Mutational analysis of a minibinder against a DUF3024 protein

The starting design was a helical minibinder of 76 residues, set against a DUF3024 domain-containing protein from Morganellaceae. All structures and outcomes described here were computed, and none was confirmed by experiment.

Target sequence: MAFSNTEITQIEQCMDFFMKKRRPAPFIRDEVDLQYRIDDQSVIICEVRNVMERIIESPVVKITLNRTRRGWKVFGMSQSHEWVAVFDKPLQTFSDAIRMVEDDECGCFFG

Starting design: SEAERVLRKAEETKDPRKAASLFRRYGSSPDASQELSAIFWRGYLKLREARPSGEEAFEEALREVREAYEEYLRSQ

Structure prediction before any mutation:
């Protein structure tokens, strides 16, 4: 089941705050930037690069709501281009999930 | 300075992923000038892209970021 309008609003507010803090400075954004999108029950964070006039979008983080377990799971992208769960235990809130991504203590997302 | 601290920590760590993450985090910090943000974001990309090529490539990427930072300091 996709996100409700209320859930989308809450996610977008949290993501807008995250992006404001974590996008690179405007000076380099034509070379590399961050974007996100909402896809079904997931929020996907992508690095967007301009390489030789080509725009390349690389997914780096996926945050997925599991409604049955009532928790959020966070995935990083492996070098083999597979989503890898970062923790086994679901997180209770989207804010907890995005904080884990922001902290990136293990370098699992932006390492 | 904070930039110097971040560089030293990345150079001291044995974990290439943590080093790259430190650069990206500092490069996104409101405390970094636009030029430092660019240096450290490019550094993050260099470190991440060098990781599959082994330790020597990774260490060379680190030296390149250090050199860019030192050039920045001289322009101050």
């Amino acid at each position: 089941m996709a996100f409700s309008n209320t859930e989308i609003t809450q996610i977008e507010q949290c993501m807008d705050f995250f992006m404001k803090k974590r996008r690179p400075a405007p000076f380099i954004r034509d070379e590399v930037d961050l974007q996100y999108r909402i896809d079904d029950q997931s929020v996907i964070i992508c690095e967007v690069r301009n390489v030789m006039e080509r725009i390349i979008e690389s997914p780096v983080v996926k945050i997925t709501l599991n409604r049955t377990r009532r928790g959020w799971k966070v995935f990083g992208m492996s070098q083999s281009h597979e989503w890898v769960a970062v923790f086994d235990k679901p997180l209770q809130t989207f804010s907890d999930a995005i904080r884990m991504v922001e902290d990136d203590e293990c370098g699992c997302f932006f390492g | 300075s904070e930039a110097e601290r971040v560089l030293r920590k990345a150079e001291e760590t044995k974990d290439p992923r943590k080093a790259a993450s430190l650069f990206r985090r500092y490069g996104s910090s409101p405390d970094a000038s636009q030029e430092l943000s660019a240096i450290f974001w490019r550094g993050y990309l260099k470190l991440r892209e060098a990781r599959p090529s082994g330790e020597e490539a990774f260490e060379e990427a680190l030296r390149e970021v250090r050199e860019a930072y030192e050039e920045y300091l001289r322009s101050q």

The binder met the target through its second and third helices. On helix 2, R17, A20, S21, R24 and R25 lay along the target's C-terminal stretch, D103 to G111, while S28 reached target R22. On helix 3, Q34, S37, A38 and W41 covered a largely hydrophobic patch between target P24 and L34. Further along, binder Y44, R48 and E49 faced the target's charged strand residues E47 and R49.

(1) The first mutant was K18→L + R25→D. Binder K18 had grazed target E105 and C106, and R25 had hydrogen-bonded to the backbone of target D103. Computed binding went down, and the starting design remained the running best. D25 formed a salt bridge with target R22, but L18 found no steady partner and binder S21 lost its bond to the backbone of target D104. The new charge pair apparently did not repay these losses.

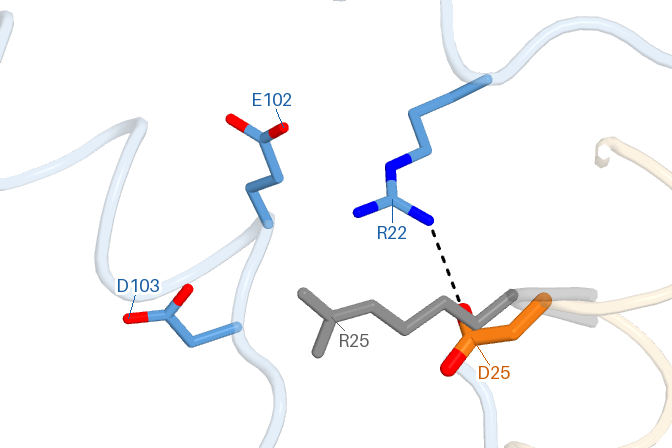
R25→D near target R22, E102 and D103, with the old side chain in gray, the new one in orange and target residues in blue. Only one of the repeated predictions is pictured each time, with dashes for its possible hydrogen bonds; the discussion ignores those that don't recur across predictions.

(2) R24→F + Q34→P replaced an arginine that lay against target F110, close to the like charge of target R22, and a glutamine that touched target A25 and bonded to the F27 backbone. The pair was computed to be favorable and became the running best. F24 packed against target R22, L34 and F110, while P34 rested on F27. Exchanging charge repulsion for aromatic packing plausibly helped, although the proline's share could not be separated.

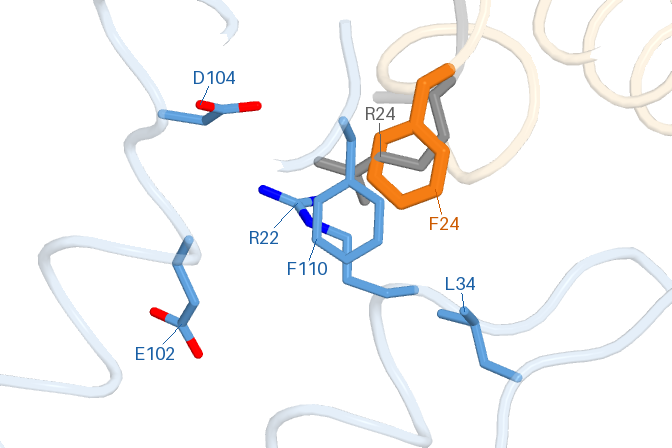
R24→F among target R22, L34, E102, D104 and F110.

(3) In G27→L + Y44→R, the glycine had made no lasting contact, whereas the tyrosine had hydrogen-bonded to target E47 and leaned on F110. Computed binding went up, and both mutations were carried forward. In a shifted pose, R44 formed a salt bridge with target E47 and bonded to the F110 backbone, and L27 made a backbone-to-backbone hydrogen bond with target A25. The charge pairing, the backbone link or both may have been responsible.

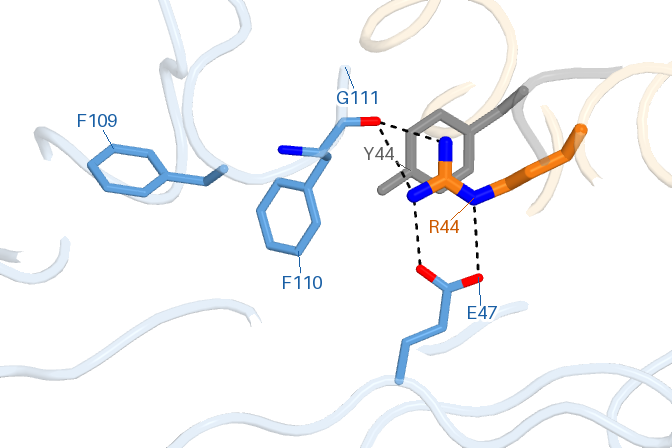
Y44→R beside target E47, F109, F110 and G111.

(4) R17→L + S28→T altered both ends of helix 2. R17 had rested on target G107, and S28 had bonded to the backbones of target R22 and R23. The predicted loss was large. The binder moved, with L17 touching target G107 and G111 and T28 lying against target K21 without the serine's bonds. Threonine's extra methyl group may have fitted poorly so near the target's backbone.

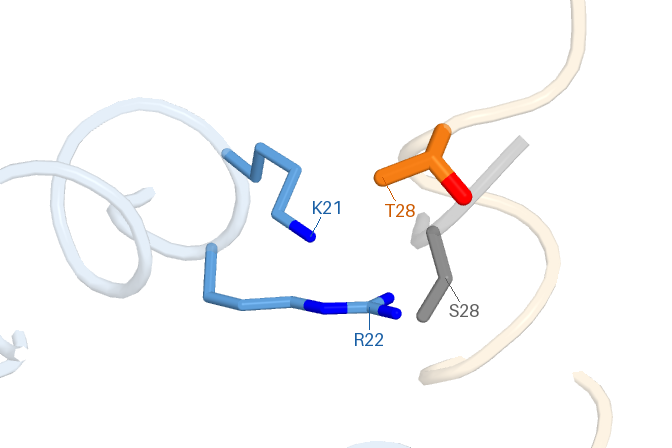
S28→T by target K21 and R22, with the old binder superposed on the new pose.

(5) Next came P52→T + F58→N. P52 had only brushed target Q79, while F58, on helix 4, had packed against the target's last residue, G111. Computed binding fell steeply. T52 stayed at the margin, N58 made no steady contact, and the pose changed. Removing a proline and a large hydrophobic side chain may have disturbed the binder's own helix packing as well as the interface.

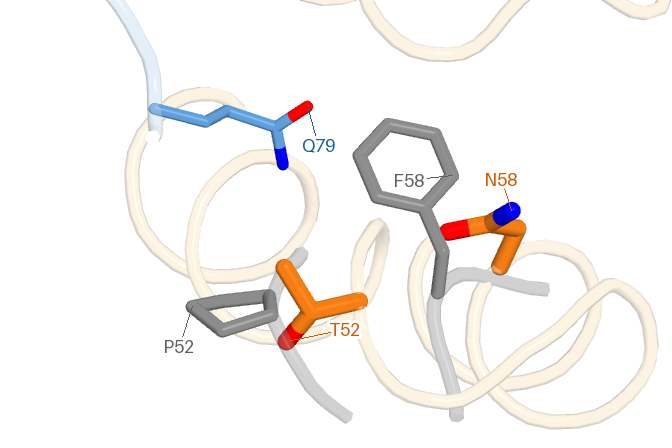
P52→T + F58→N with target Q79, the old binder superposed on the new pose.

(6) S21→T + A32→R changed a serine that bonded to target D104 and touched F110, along with a loop alanine that skimmed target F27. The mutant was computed to be strongly unfavorable. R32 reached the backbone of target K21, but T21 kept only glancing contacts, and in the altered pose binder F24 left target L34. This suggested that position 21 had little room for a branched side chain.

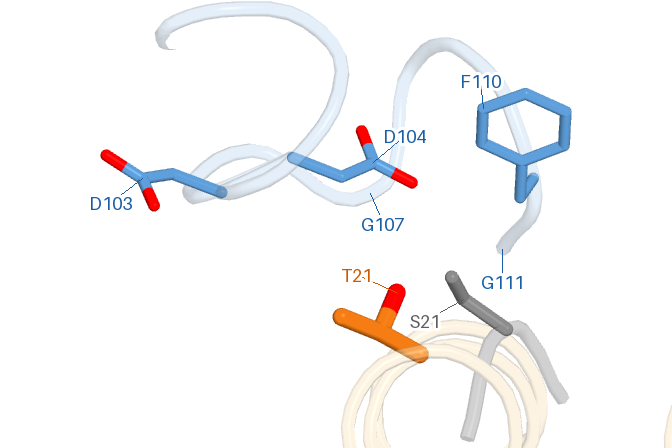
S21→T among target D103, D104, G107, F110 and G111.

(7) The residues replaced in S29→F + P52→A were both peripheral, making faint contact with target A25 and Q79, respectively. A large predicted loss followed, and the binder could no longer be placed with confidence. The earlier contacts did not explain this result.

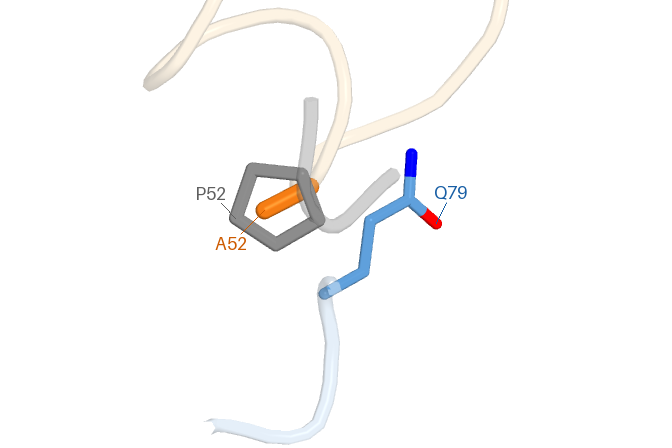
P52→A near target Q79.

(8) D15→H + R17→Y exchanged a loop aspartate at the fringe of target C106 and the arginine lying on target G107. Computed binding was essentially unchanged, so the running best stood. H15 remained marginal, and Y17 packed against target G107 and G111. This edge of the interface seemed tolerant of quite different side chains.

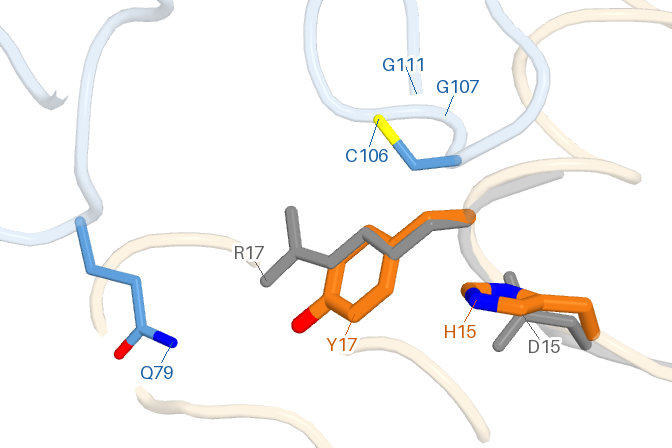
D15→H + R17→Y with target Q79, C106, G107 and G111.

(9) F24→L + S37→A made two side chains smaller. F24 had packed against target V32, L34 and F110, and S37 against target F27. Computed binding dropped sharply, and no reliable pose emerged. Leucine may have been unable to fill the space of the aromatic ring, though the alanine could also have contributed.

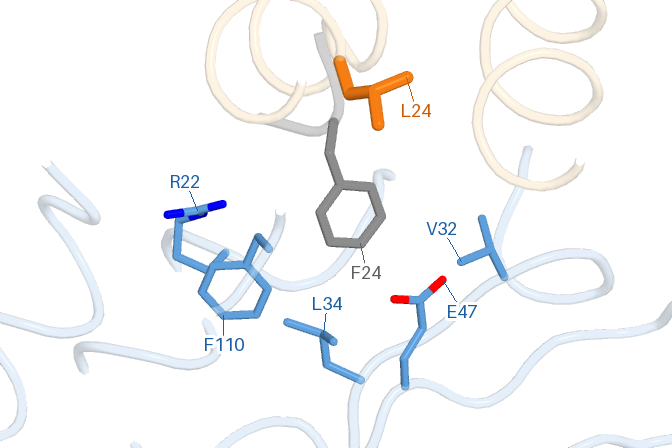
F24→L, overlaid on the earlier design's pose, with target R22, V32, L34, E47 and F110.

(10) In S28→G + F58→R, the serine had bonded to the backbones of target R22 and R23, and the phenylalanine had touched target G111. The result was a predicted loss. The binder shifted, leaving G28 in faint contact with target K21 and R22, and R58 without a steady partner. As in mutants 4 and 5, the serine's hydrogen bonds and the ring at position 58 were candidates for what was missing.

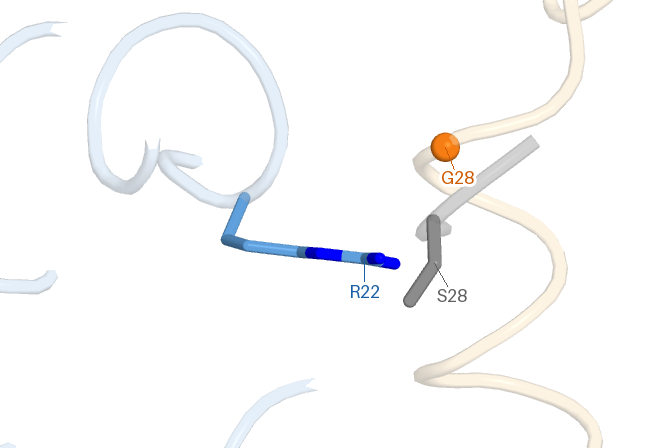
S28→G by target R22, with the old binder superposed on the new pose.

(11) A20→Q + W41→H replaced an alanine seated on target G111 and a tryptophan spanning target I28, E31, V32 and R49. This combination was computed to be highly unfavorable, and it gave no trustworthy pose. Histidine was perhaps too small and polar for that patch, or glutamine too long for the space beside the target's C-terminus.

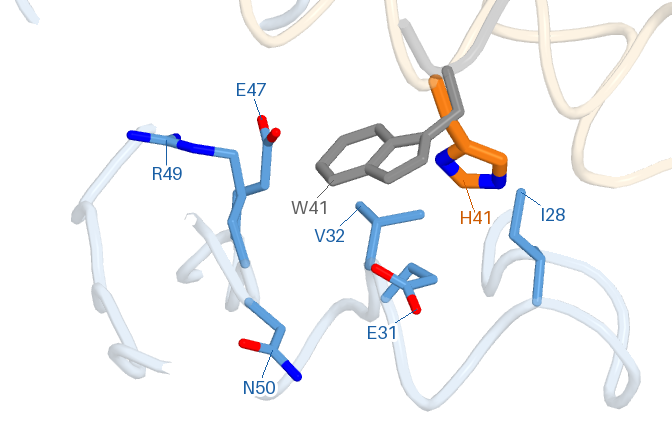
W41→H, overlaid on the earlier design's pose, with target I28, E31, V32, E47, R49 and N50.

(12) R48→Q + F58→I involved two neighbors of target G111. R48 had bonded to its backbone while sitting near the like charge of target R49, and F58 had packed against it. Computed binding went far down. Q48 kept the backbone bond, but I58 lost contact and the binder moved. Any relief of repulsion was apparently outweighed, perhaps by losing the ring or the positive charge near target E47.

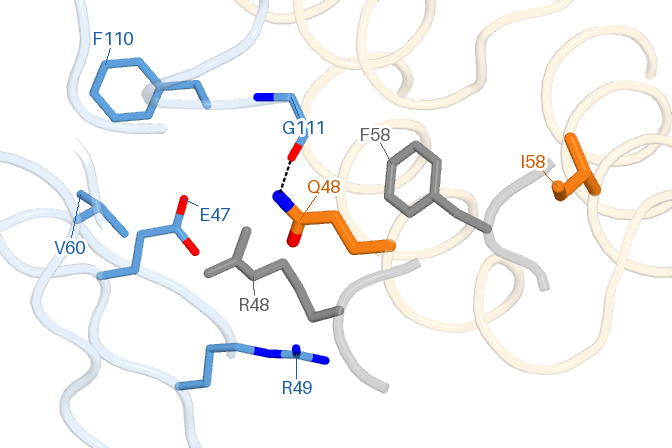
R48→Q + F58→I with target E47, R49, V60, F110 and G111.

(13) F24→E + R44→V exchanged the ring lying on target V32, L34 and F110 and the arginine that engaged target E47 and the F110 backbone. The predicted loss was severe, and the binder's placement became uncertain. A carboxylate would be costly to bury among hydrophobic residues, and valine cannot form a salt bridge, so either mutation might have sufficed.

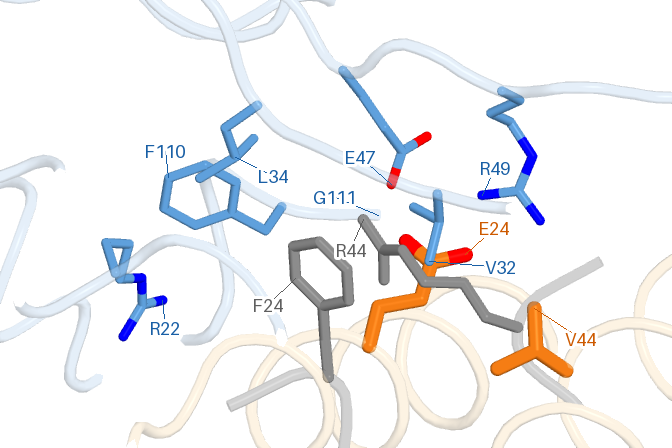
F24→E + R44→V with target R22, V32, L34, E47, R49, F110 and G111.

(14) In K18→E + R51→Y, the lysine had lain against target E105 and C106, and the arginine had bonded to the backbone of target M77. Computed binding declined greatly. Y51 packed against target G111 and bonded to its backbone, but E18 had no lasting contact, and the pose was displaced. Repulsion between the new glutamate and the target's acidic run, E102 to E105, was a plausible cause.

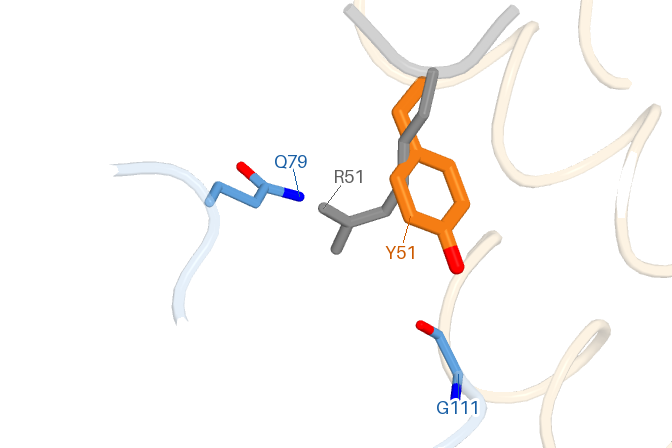
R51→Y near target Q79 and G111, with the old binder superposed on the new pose.

(15) S37→L + W41→F changed consecutive turns of helix 3, where S37 had touched target F27 and W41 had covered target I28, E31, V32 and R49. A predicted gain made this the running best. L37 spread across target A25, F27 and I28, while F41 retained the tryptophan's partners. Binder R17 also gained bonds to the backbones of target G107 and C108. Fuller coverage of the hydrophobic patch probably helped, though neither mutation was tested alone.

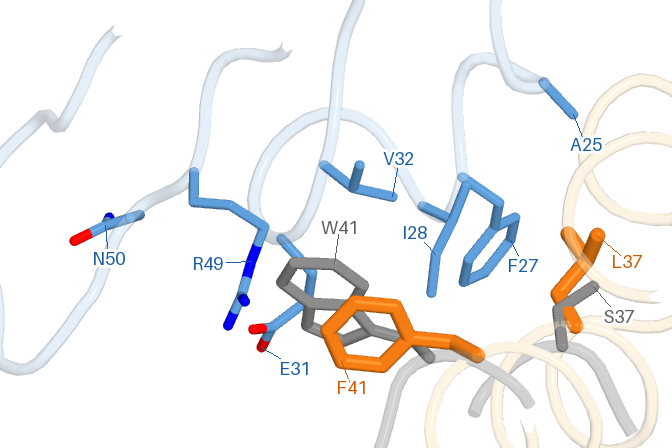
S37→L + W41→F against target A25, F27, I28, E31, V32, R49 and N50.

(16) A38→V + F41→Y enlarged an alanine that skimmed target I28 and added a hydroxyl to the ring covering target I28, E31, V32 and R49. Computed binding held about level, and neither mutation was kept. V38 remained peripheral, and Y41 preserved the ring's contacts except that with target R49. Position 41 appeared to accept any of the larger aromatic side chains.

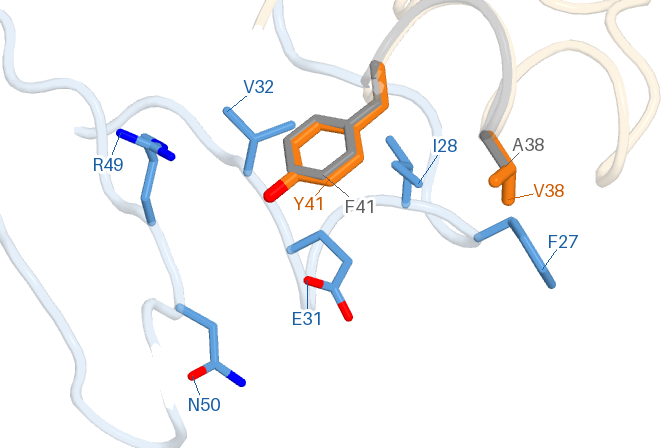
A38→V + F41→Y with target F27, I28, E31, V32, R49 and N50.

(17) R17→L + R51→T removed one arginine bonded to the backbones of target G107 and C108 and another that only grazed target Q79 and G111. The pair was computed to be roughly neutral, leaving the running best in place. L17 rested on target G107, and T51 stayed marginal. The bonds made by R17 thus seemed dispensable, which pointed to S28→T as the likelier source of the predicted loss in mutant 4, although the backgrounds differed.

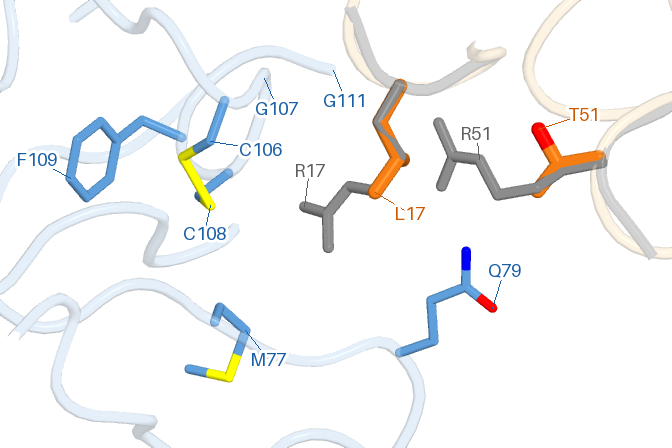
R17→L + R51→T with target M77, Q79, C106, G107, C108, F109 and G111.

The best design overall was mutant 15, carrying R24→F + G27→L + Q34→P + S37→L + W41→F + Y44→R. Its computed binding was far above that of the starting design, and its interface was predicted with confidence.

Final design: SEAERVLRKAEETKDPRKAASLFFRYLSSPDASPELLAIFFRGRLKLREARPSGEEAFEEALREVREAYEEYLRSQ

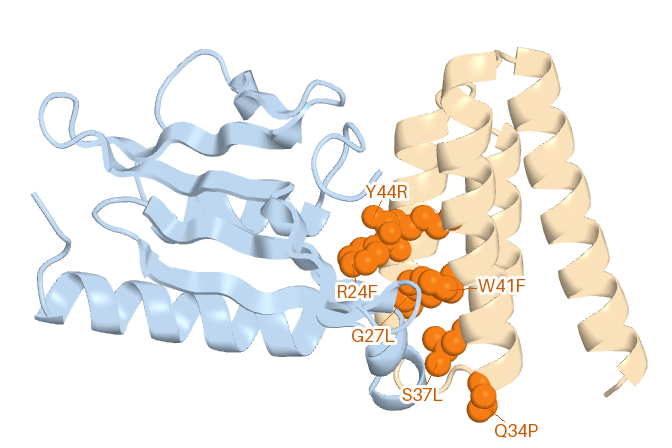
The final complex, with the target in pale blue, the binder in pale orange and side chains that differ from the start as orange spheres.

The predictions favored a hydrophobic center flanked by polar anchors, although paired mutations left each position's role an inference. At the center, phenylalanine at binder position 24 met target P24, L34 and F110. Proline at 34, leucine at 37 and a large aromatic residue at 41 covered the patch around target F27, I28 and V32. On the flanks, arginines at 44 and 48 paired with target E47 and held the target's C-terminal backbone. Serines at 21 and 28 bonded to target D104 and the backbone around target K21, respectively, and the backbone of binder L27 bonded to target A25. Position 17 was comparatively free to vary.

The predictions disfavored mutants with leucine or glutamate at 24, threonine at 21 or 28, glycine at 28, or acidic residues at 18 or 25, facing the target's acidic run. They also weighed against combining glutamine at 20 with histidine at 41, and against giving up either anchoring arginine. Every mutant that replaced binder P52 or F58 showed a predicted loss, so the predictions favored keeping these residues too, even though they lay outside the final interface.